# A nanobody against a Fervidobacterium ferredoxin domain

The starting design is a 117-residue nanobody that sits with all three CDR loops against a (2Fe-2S) ferredoxin domain-containing protein from Fervidobacterium. All structures here are predictions, and each effect comes from comparing modelled interfaces, with nothing measured at the bench.

Target sequence: MVEIHVCVVGCCKENGGLNIRDEFLRLAKQMGFQEEVKIVEAECLGTCKYRPSVMVTDGEKKYYYGMMNTDVVKDILKYHLGLIKDTKTFENNLVKVETDK

Starting nanobody: QVQLQESGGGLVQAGGSLRLSCKASGIISGIMHMTWYRQAPGKERELVALITSYGTATTVDSVKGRFTISRDNVQNTVYLEMNNLKPEDTAVYYCNAFDYRRREHYWGQGTQVTVSS

Predicted starting complex, target first:
């Protein structure tokens, strides 16, 4: 299961976090992965300077994305679903990758 | 590690039907989806149909209404039922499994489908 934590509070709310959440939900449903993707509204991800921000849990790793816009949502989602391998369209949005402890 | 074995390919006349099978074995608990791809001579490998571990099936437009993907979770087998076959469906058909925990794709060896006019 791919979990997508979208910051929708504070500065992220004012900078389109809800639109990012809605786009993830819409695309997951459109592509037929509604059961494999869980979208969670997050409070603070600790990355406000990168607003709007998202964290994706993918296996044992956490991927932190910032400066989110709806243009990169599709490819980020496809990447985590294993539908594409190329990260060029969103690599500049990737802030960090952490391994779960 | 996942091993995939395709079967069911062959030669068929246009308008005919075939059913491909892909049996998965090994460590399959992390599989999120299984996919049929095909590759015609001189063309890139293309996705044909995908089924998720929850059973949601998706087919590409060019085969919609003619191909059906399904799964048997007891036998760990995915099927591609191909009806109303056309010469342009001629290709090697490959089964693929995506393991989301390892971020790895596993491939079968392929099965030839040849549709004669």

Numbering runs sequentially along each chain and follows no antibody scheme.

In CDR1, Met32 lies against the target's Glu36 and Leu81, while His33 touches the target's Phe33 and hydrogen bonds to its Leu81 backbone. CDR2 covers the target loop from Gly32 to Glu36 with Leu50, Thr52, Tyr54 and Thr56. In CDR3, Phe98, Arg103 and His105 gather around the target's Tyr79 to Gly82, where a helix ends, and Arg103 also forms a salt bridge with the target's Asp58.

Each design is made from the best one so far, the incumbent, and compared with it.

## CDR1 and the interface tyrosines

The first design combines Gly30Ser and Met32Leu. Gly30 has no lasting contact with the target, and Met32 touches its Glu36 and Leu81. The pair is predicted to boost binding, and both mutations pass into the new incumbent.

Ser30 stays off the target, while Leu32 keeps the methionine's partners and adds the target's Phe33. The backbones of Ser53 and Tyr54 now hydrogen bond to the target's Glu36, and Tyr100 rests on its Met1, although Arg103 loses its salt bridge. The less flexible leucine may seat the loops better, but its effect cannot be separated from the serine's.

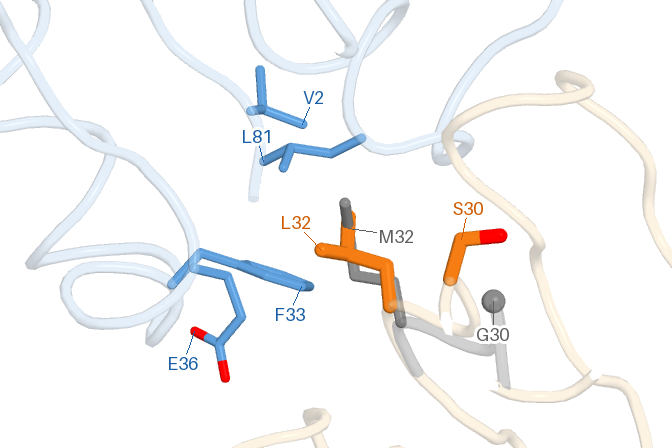
Met32Leu and Gly30Ser near the target's Val2, Phe33, Glu36 and Leu81, with old side chains gray, new ones orange and target residues blue. Dashes in these pictures mark polar contacts in a single prediction; a bond that most other predictions lack is treated as absent in the text.

Next come Tyr54Asn and Tyr100Phe. Tyr54 lies along the target's Glu35 and Glu36. Tyr100 touches the target's Met1, Val2 and Asp58 and hydrogen bonds to the Met1 backbone. Predicted affinity is far lower, and the model finds no reliable placement for the nanobody. Losing the Tyr100 hydroxyl is a plausible cause, though the asparagine may contribute.

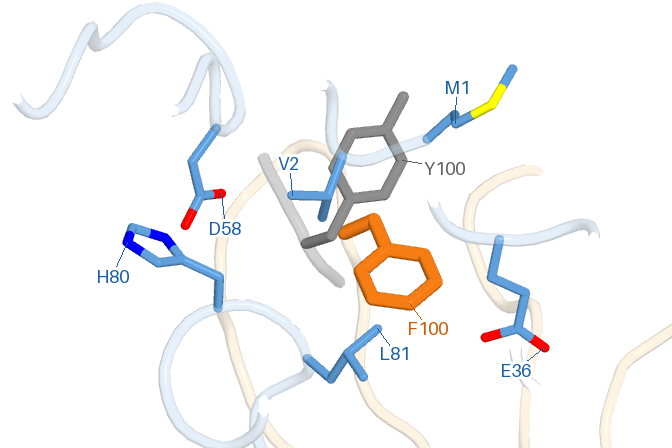
Tyr100Phe, with the target's Met1, Val2, Asp58 and Leu81.

## CDR3 at the helix end and the acidic loop

Phe98Gly removes a ring that rests on the target's Leu81 and Gly82. The design ranks far lower, with no dependable binding geometry. Glycine probably leaves this nonpolar patch uncovered and may also loosen CDR3.

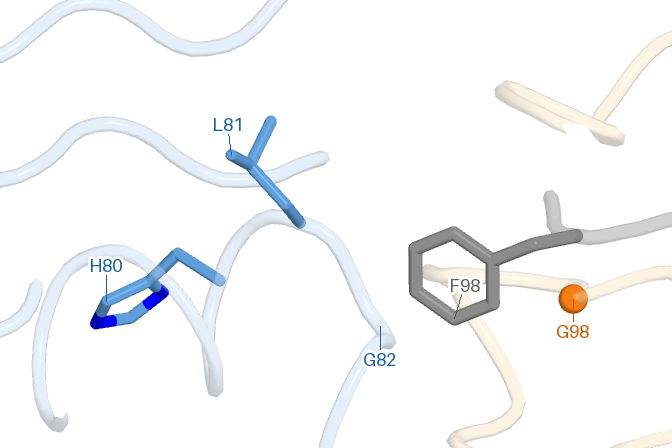
Phe98Gly beside the target's His80, Leu81 and Gly82.

Arg101Asn replaces the salt-bridge partner of the target's Glu60. It is computed to be unfavorable. Asn101 only grazes the target's Gly59. Ser53 and Tyr100 gain hydrogen bonds, while Leu32 leaves the target's Phe33 and Arg103 loses a hydrogen bond to its Tyr79. A short, neutral amide seems unable to replace a long cation beside this acidic loop.

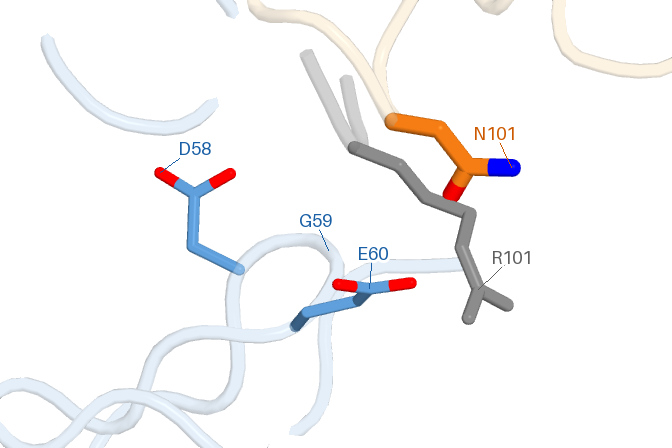
Arg101Asn near the target's Asp58, Gly59 and Glu60.

Phe98Ala puts a methyl group in place of the ring on the target's Leu81 and Gly82. By the model, this design is much less likely to bind, and its placement is uncertain. Alanine constrains the backbone more than glycine does, so the missing ring looks like the shared problem.

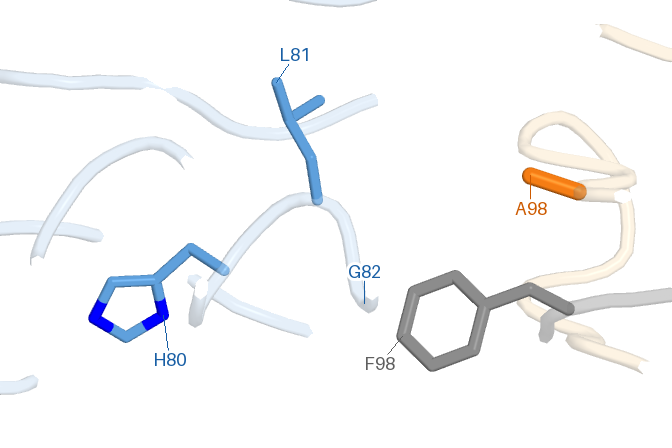
Phe98Ala with the target's His80, Leu81 and Gly82.

Phe98Lys offers the same target patch a long, charged side chain. Predicted affinity falls sharply, and no credible complex emerges. Lysine has reach, but it lacks a flat face, and its charge is probably costly against leucine.

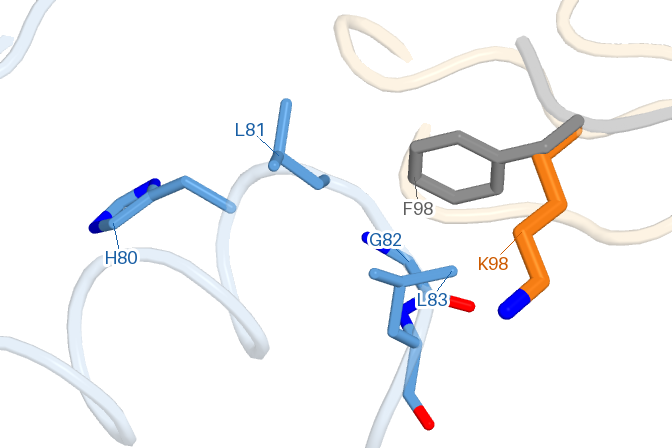
Phe98Lys, laid onto the earlier design's pose, with the target's His80, Leu81, Gly82 and Leu83.

## Position 32 and the neighboring loops

Leu32Pro comes with Thr56Ala. Leu32 touches the target's Phe33, Glu36 and Leu81, and Thr56 touches its Gly32. The combination is computed to be strongly unfavorable, leaving the binding mode unresolved. Proline could distort CDR1 and alanine could give up contact with the target loop, but neither is tested alone.

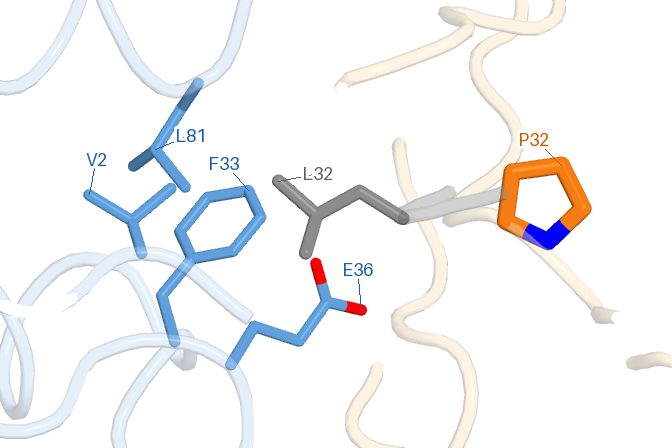
Leu32Pro among the target's Val2, Phe33, Glu36 and Leu81.

Leu32Tyr and Arg101Pro alter the same leucine and the arginine paired with the target's Glu60. This design ranks far below the incumbent and cannot be positioned with confidence. Tyrosine may crowd the leucine's space, while proline removes a charge and restricts CDR3. Either could be responsible.

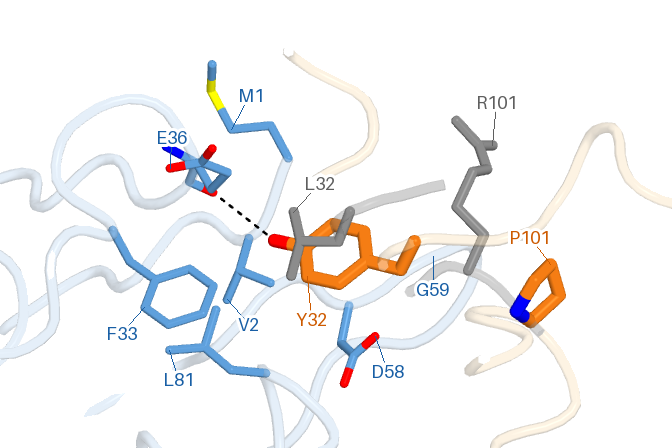
Leu32Tyr and Arg101Pro, with the target's Phe33, Glu36, Asp58, Gly59 and Leu81.

Tyr54Asp and Arg101Gln change the residues facing the target's Glu35 and Glu36 on one side and its Glu60 on the other. They are predicted to diminish binding greatly, and the model settles on no trustworthy pose. Both make the binder more negative beside acidic residues, so poorer charge complementarity is a reasonable inference.

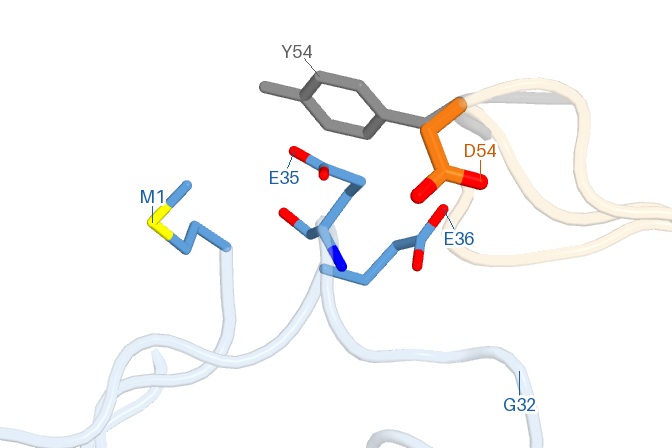
Tyr54Asp, laid onto the earlier design's pose, near the target's Gly32, Glu35 and Glu36.

Leu32Ile is paired with Arg103Gln. Leu32 spans the target's Phe33, Glu36 and Leu81, while Arg103 lies against its Tyr79 and hydrogen bonds to that residue's side chain and backbone. Predicted affinity is about the same, so the incumbent stays.

Ile32 touches only the target's Leu81, and Gln103 bonds to its His80 backbone. Ser53 gains a hydrogen bond to the target's Glu36, and Arg101 reaches its Asp58. These new contacts may offset the losses.

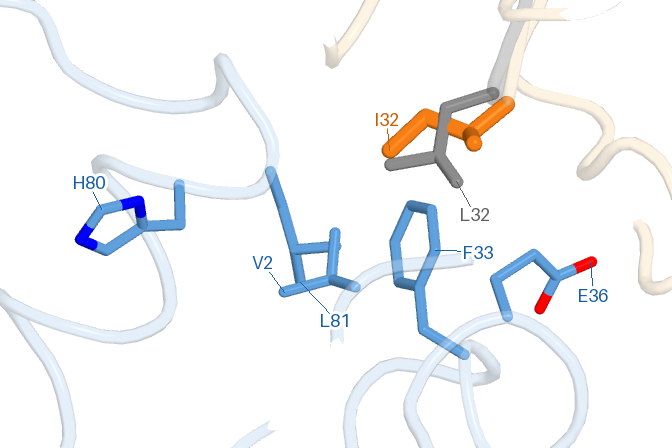
Leu32Ile with the target's Phe33, Glu36, His80 and Leu81.

## The Leu81 patch and the Glu36 loop

Phe98Ile places a branched aliphatic side chain where the ring meets the target's Leu81 and Gly82. The design is far less likely to bind, by the model, and has no well-defined pose. Hydrophobicity alone appears insufficient, which points to the ring's shape and reach.

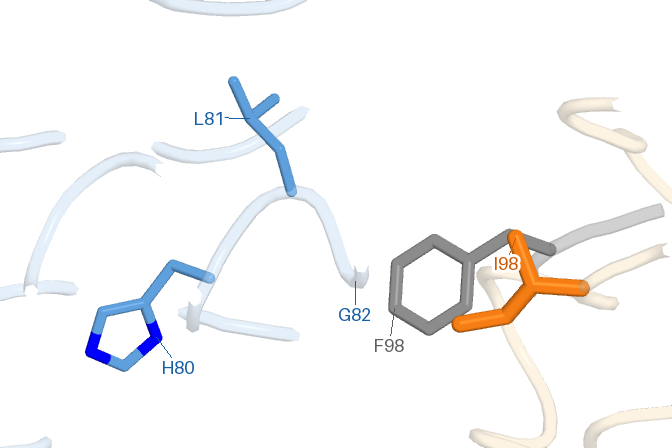
Phe98Ile next to the target's His80, Leu81 and Gly82.

Ser53Asn changes a residue whose backbone hydrogen bonds to the target's Glu36. The mutation is computed to be roughly neutral and is not kept. Asn53 merely brushes that glutamate, suggesting that the bond from this position matters little by itself.

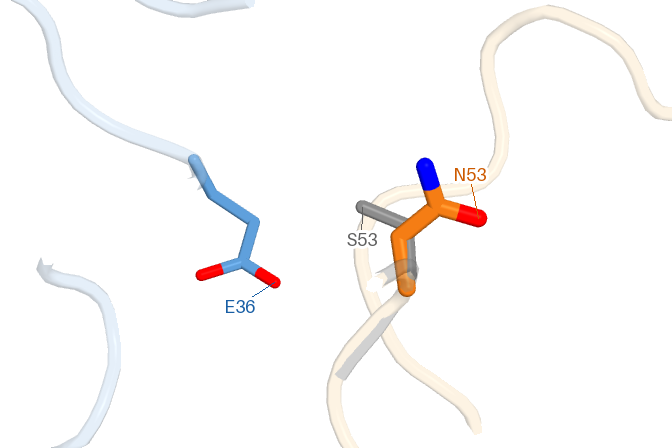
Ser53Asn beside the target's Glu36.

Leu50Ile and Phe98His affect two nonpolar contacts, Leu50 with the target's Phe33 and Phe98 with its Leu81 and Gly82. Predicted affinity is much lower, with no convincing docked arrangement. Histidine's smaller, more polar ring fits the sensitivity already seen at position 98, although the isoleucine may share the blame.

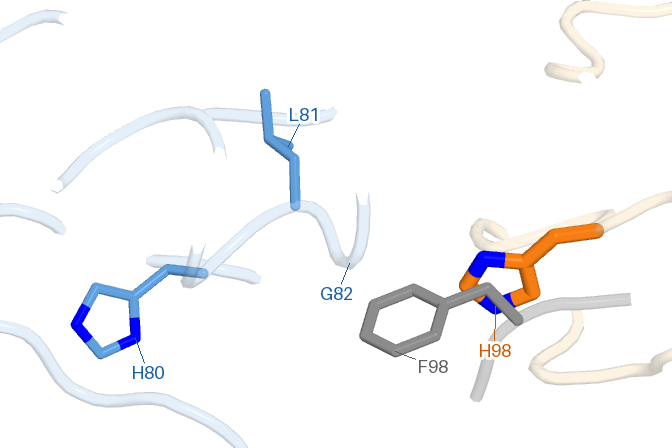
Phe98His with the target's His80, Leu81 and Gly82.

Thr52Asn accompanies His105Phe. Thr52 touches the target's Phe33 and hydrogen bonds to its Glu36, while His105 rests on the target's Gly82 and bonds to its backbone. The design ranks far lower, and the model cannot place it reliably. Phenylalanine has no hydrogen-bonding side chain, and asparagine lacks threonine's methyl and hydroxyl, so two polar anchors may be disturbed at once.

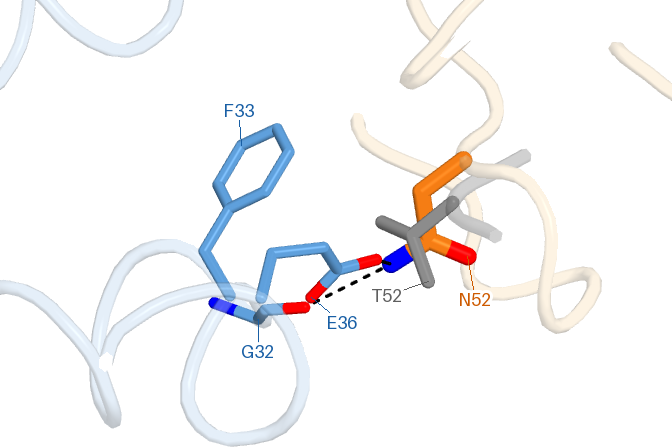
Thr52Asn near the target's Gly32, Phe33 and Glu36.

Tyr54Arg and Arg103Ser replace the ring along the target's Glu35 and Glu36 and the arginine on its Tyr79. Together they are predicted to diminish binding.

Arg54 keeps the tyrosine's contacts and adds a salt bridge to the target's Glu35. Ser103, however, loses the target's Tyr79 and only skims its Tyr63, and the Ser53 backbone bond disappears. Serine may be too short to reach the helix end, and a new salt bridge evidently does not guarantee a predicted gain.

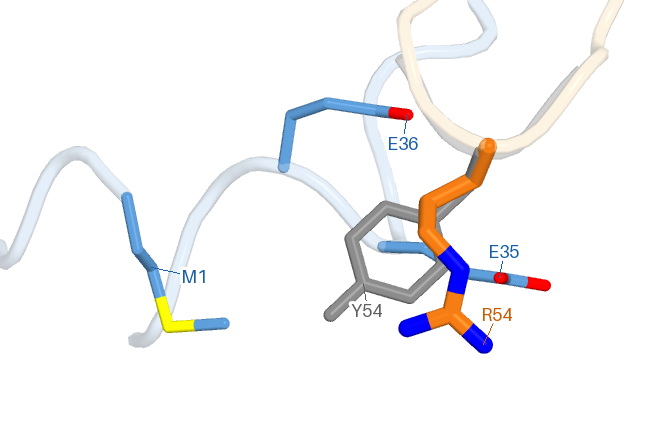
Tyr54Arg with the target's Met1, Glu35 and Glu36.

Ser53Leu and Thr56Arg enlarge the residues that meet the target's Glu36 and Gly32, respectively. The design ranks about level with the incumbent, which remains. Leu53 keeps the backbone bond and also leans on the target's Glu36, while Arg56 still touches its Gly32. This edge seems to have room for bulk without rewarding it.

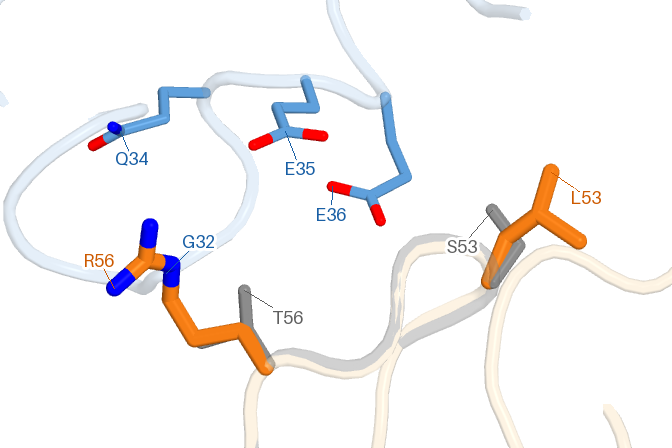
Thr56Arg and Ser53Leu along the target's Gly32, Gln34, Glu35 and Glu36.

## Aromatic positions in CDR3 and CDR2

Phe98Tyr adds a hydroxyl to the ring on the target's Leu81 and Gly82. Predicted affinity is essentially unchanged, and phenylalanine is retained. Tyr98 makes the same contacts, and Ser53 gains a hydrogen bond to the target's Glu36. Set against the other substitutions here, this suggests that the six-membered aromatic ring is what counts.

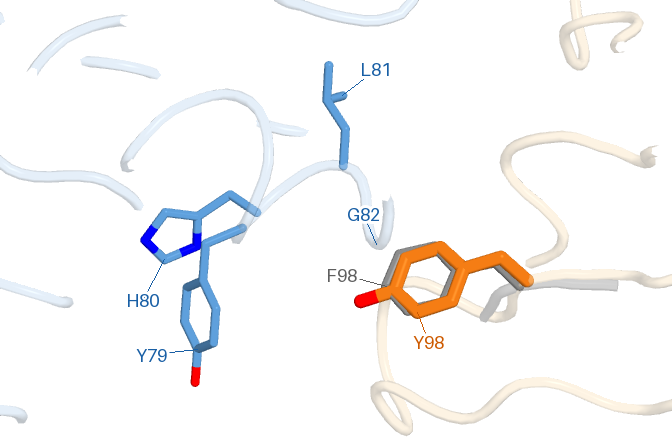
Phe98Tyr beside the target's Tyr79, His80, Leu81 and Gly82.

Phe98Pro and Tyr100Lys replace that ring and the one lying on the target's Met1, Val2 and Asp58. The pair is computed to be highly unfavorable, and no reliable complex is found. Losing the ring at position 98 could suffice, so this says little about lysine at position 100.

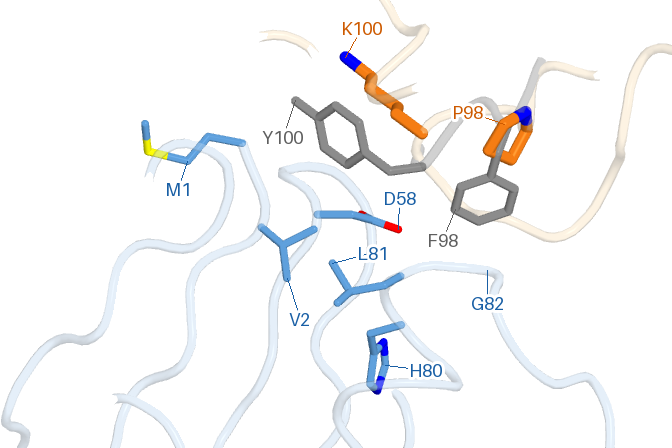
Tyr100Lys and Phe98Pro, laid onto the earlier design's pose, with the target's Met1, Val2, Asp58, Leu81 and Gly82.

Tyr54Gly removes the side chain along the target's Glu35 and Glu36, from a residue whose backbone also bonds to Glu36. The mutation is predicted to boost binding, and this design becomes the incumbent.

Gly54 keeps the backbone bond, Ser53 hydrogen bonds to the target's Glu36 through its side chain, and Leu32 loses contact with the target's Phe33. Glycine may let the CDR2 turn settle more comfortably around the carboxylate. The contacts do not fully explain the gain, since the Ser53 bond also appears in designs that rank no higher.

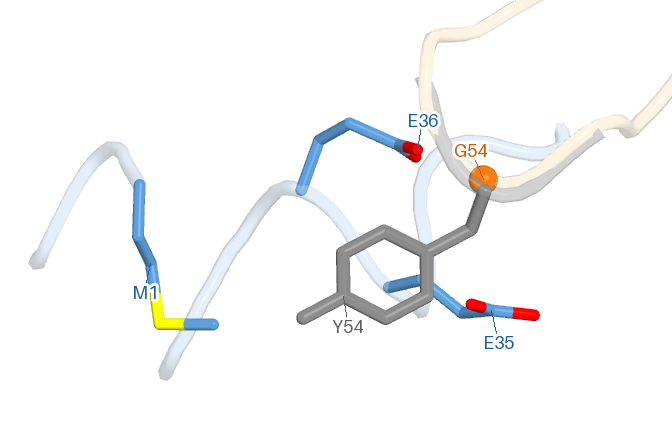
Tyr54Gly near the target's Met1, Glu35 and Glu36.

## The assembled interface

The best design overall carries Gly30Ser, Met32Leu and Tyr54Gly. It ranks far higher than the starting design, and its predicted interface is moderately confident.

Final nanobody: QVQLQESGGGLVQAGGSLRLSCKASGIISSILHMTWYRQAPGKERELVALITSGGTATTVDSVKGRFTISRDNVQNTVYLEMNNLKPEDTAVYYCNAFDYRRREHYWGQGTQVTVSS

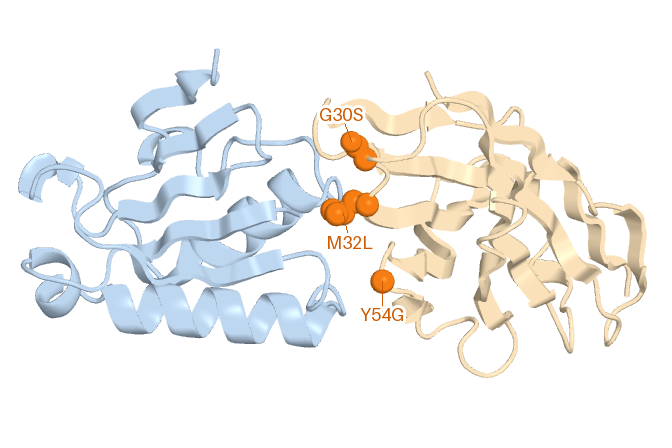
The whole final complex, with the target pale blue, the binder pale orange and side chains that differ from the start as orange spheres.

The predictions most clearly favor phenylalanine or tyrosine at binder position 98, covering the target's Leu81 and Gly82. Small, aliphatic and charged replacements all fare badly. Nearby, they favor leucine at position 32, together with Ser30. Isoleucine is tolerated in the one pairing tried, whereas designs with proline or tyrosine there rank far lower.

Around the target's Glu36, the favored arrangement is a compact CDR2 turn with hydrogen bonds from Thr52, Ser53 and the Gly54 backbone. Positions 53 and 56 accept larger side chains with no predicted gain. Toward the target's acidic Asp58 to Glu60 loop, the predictions favor keeping the long, positive Arg101, and designs that shed positive charge there rank lower.

His33, Leu50 and Thr52 cover the target's Phe33, Tyr100 holds its N-terminus, and Arg103 and His105 hydrogen bond around its helix end. Evidence for these positions is weaker, because His33 is never varied and the rest change only in pairs. On balance, the predictions favor preserving them, and avoiding proline in the contact loops, added negative charge beside the target's carboxylates and, above all, loss of the aromatic ring at position 98.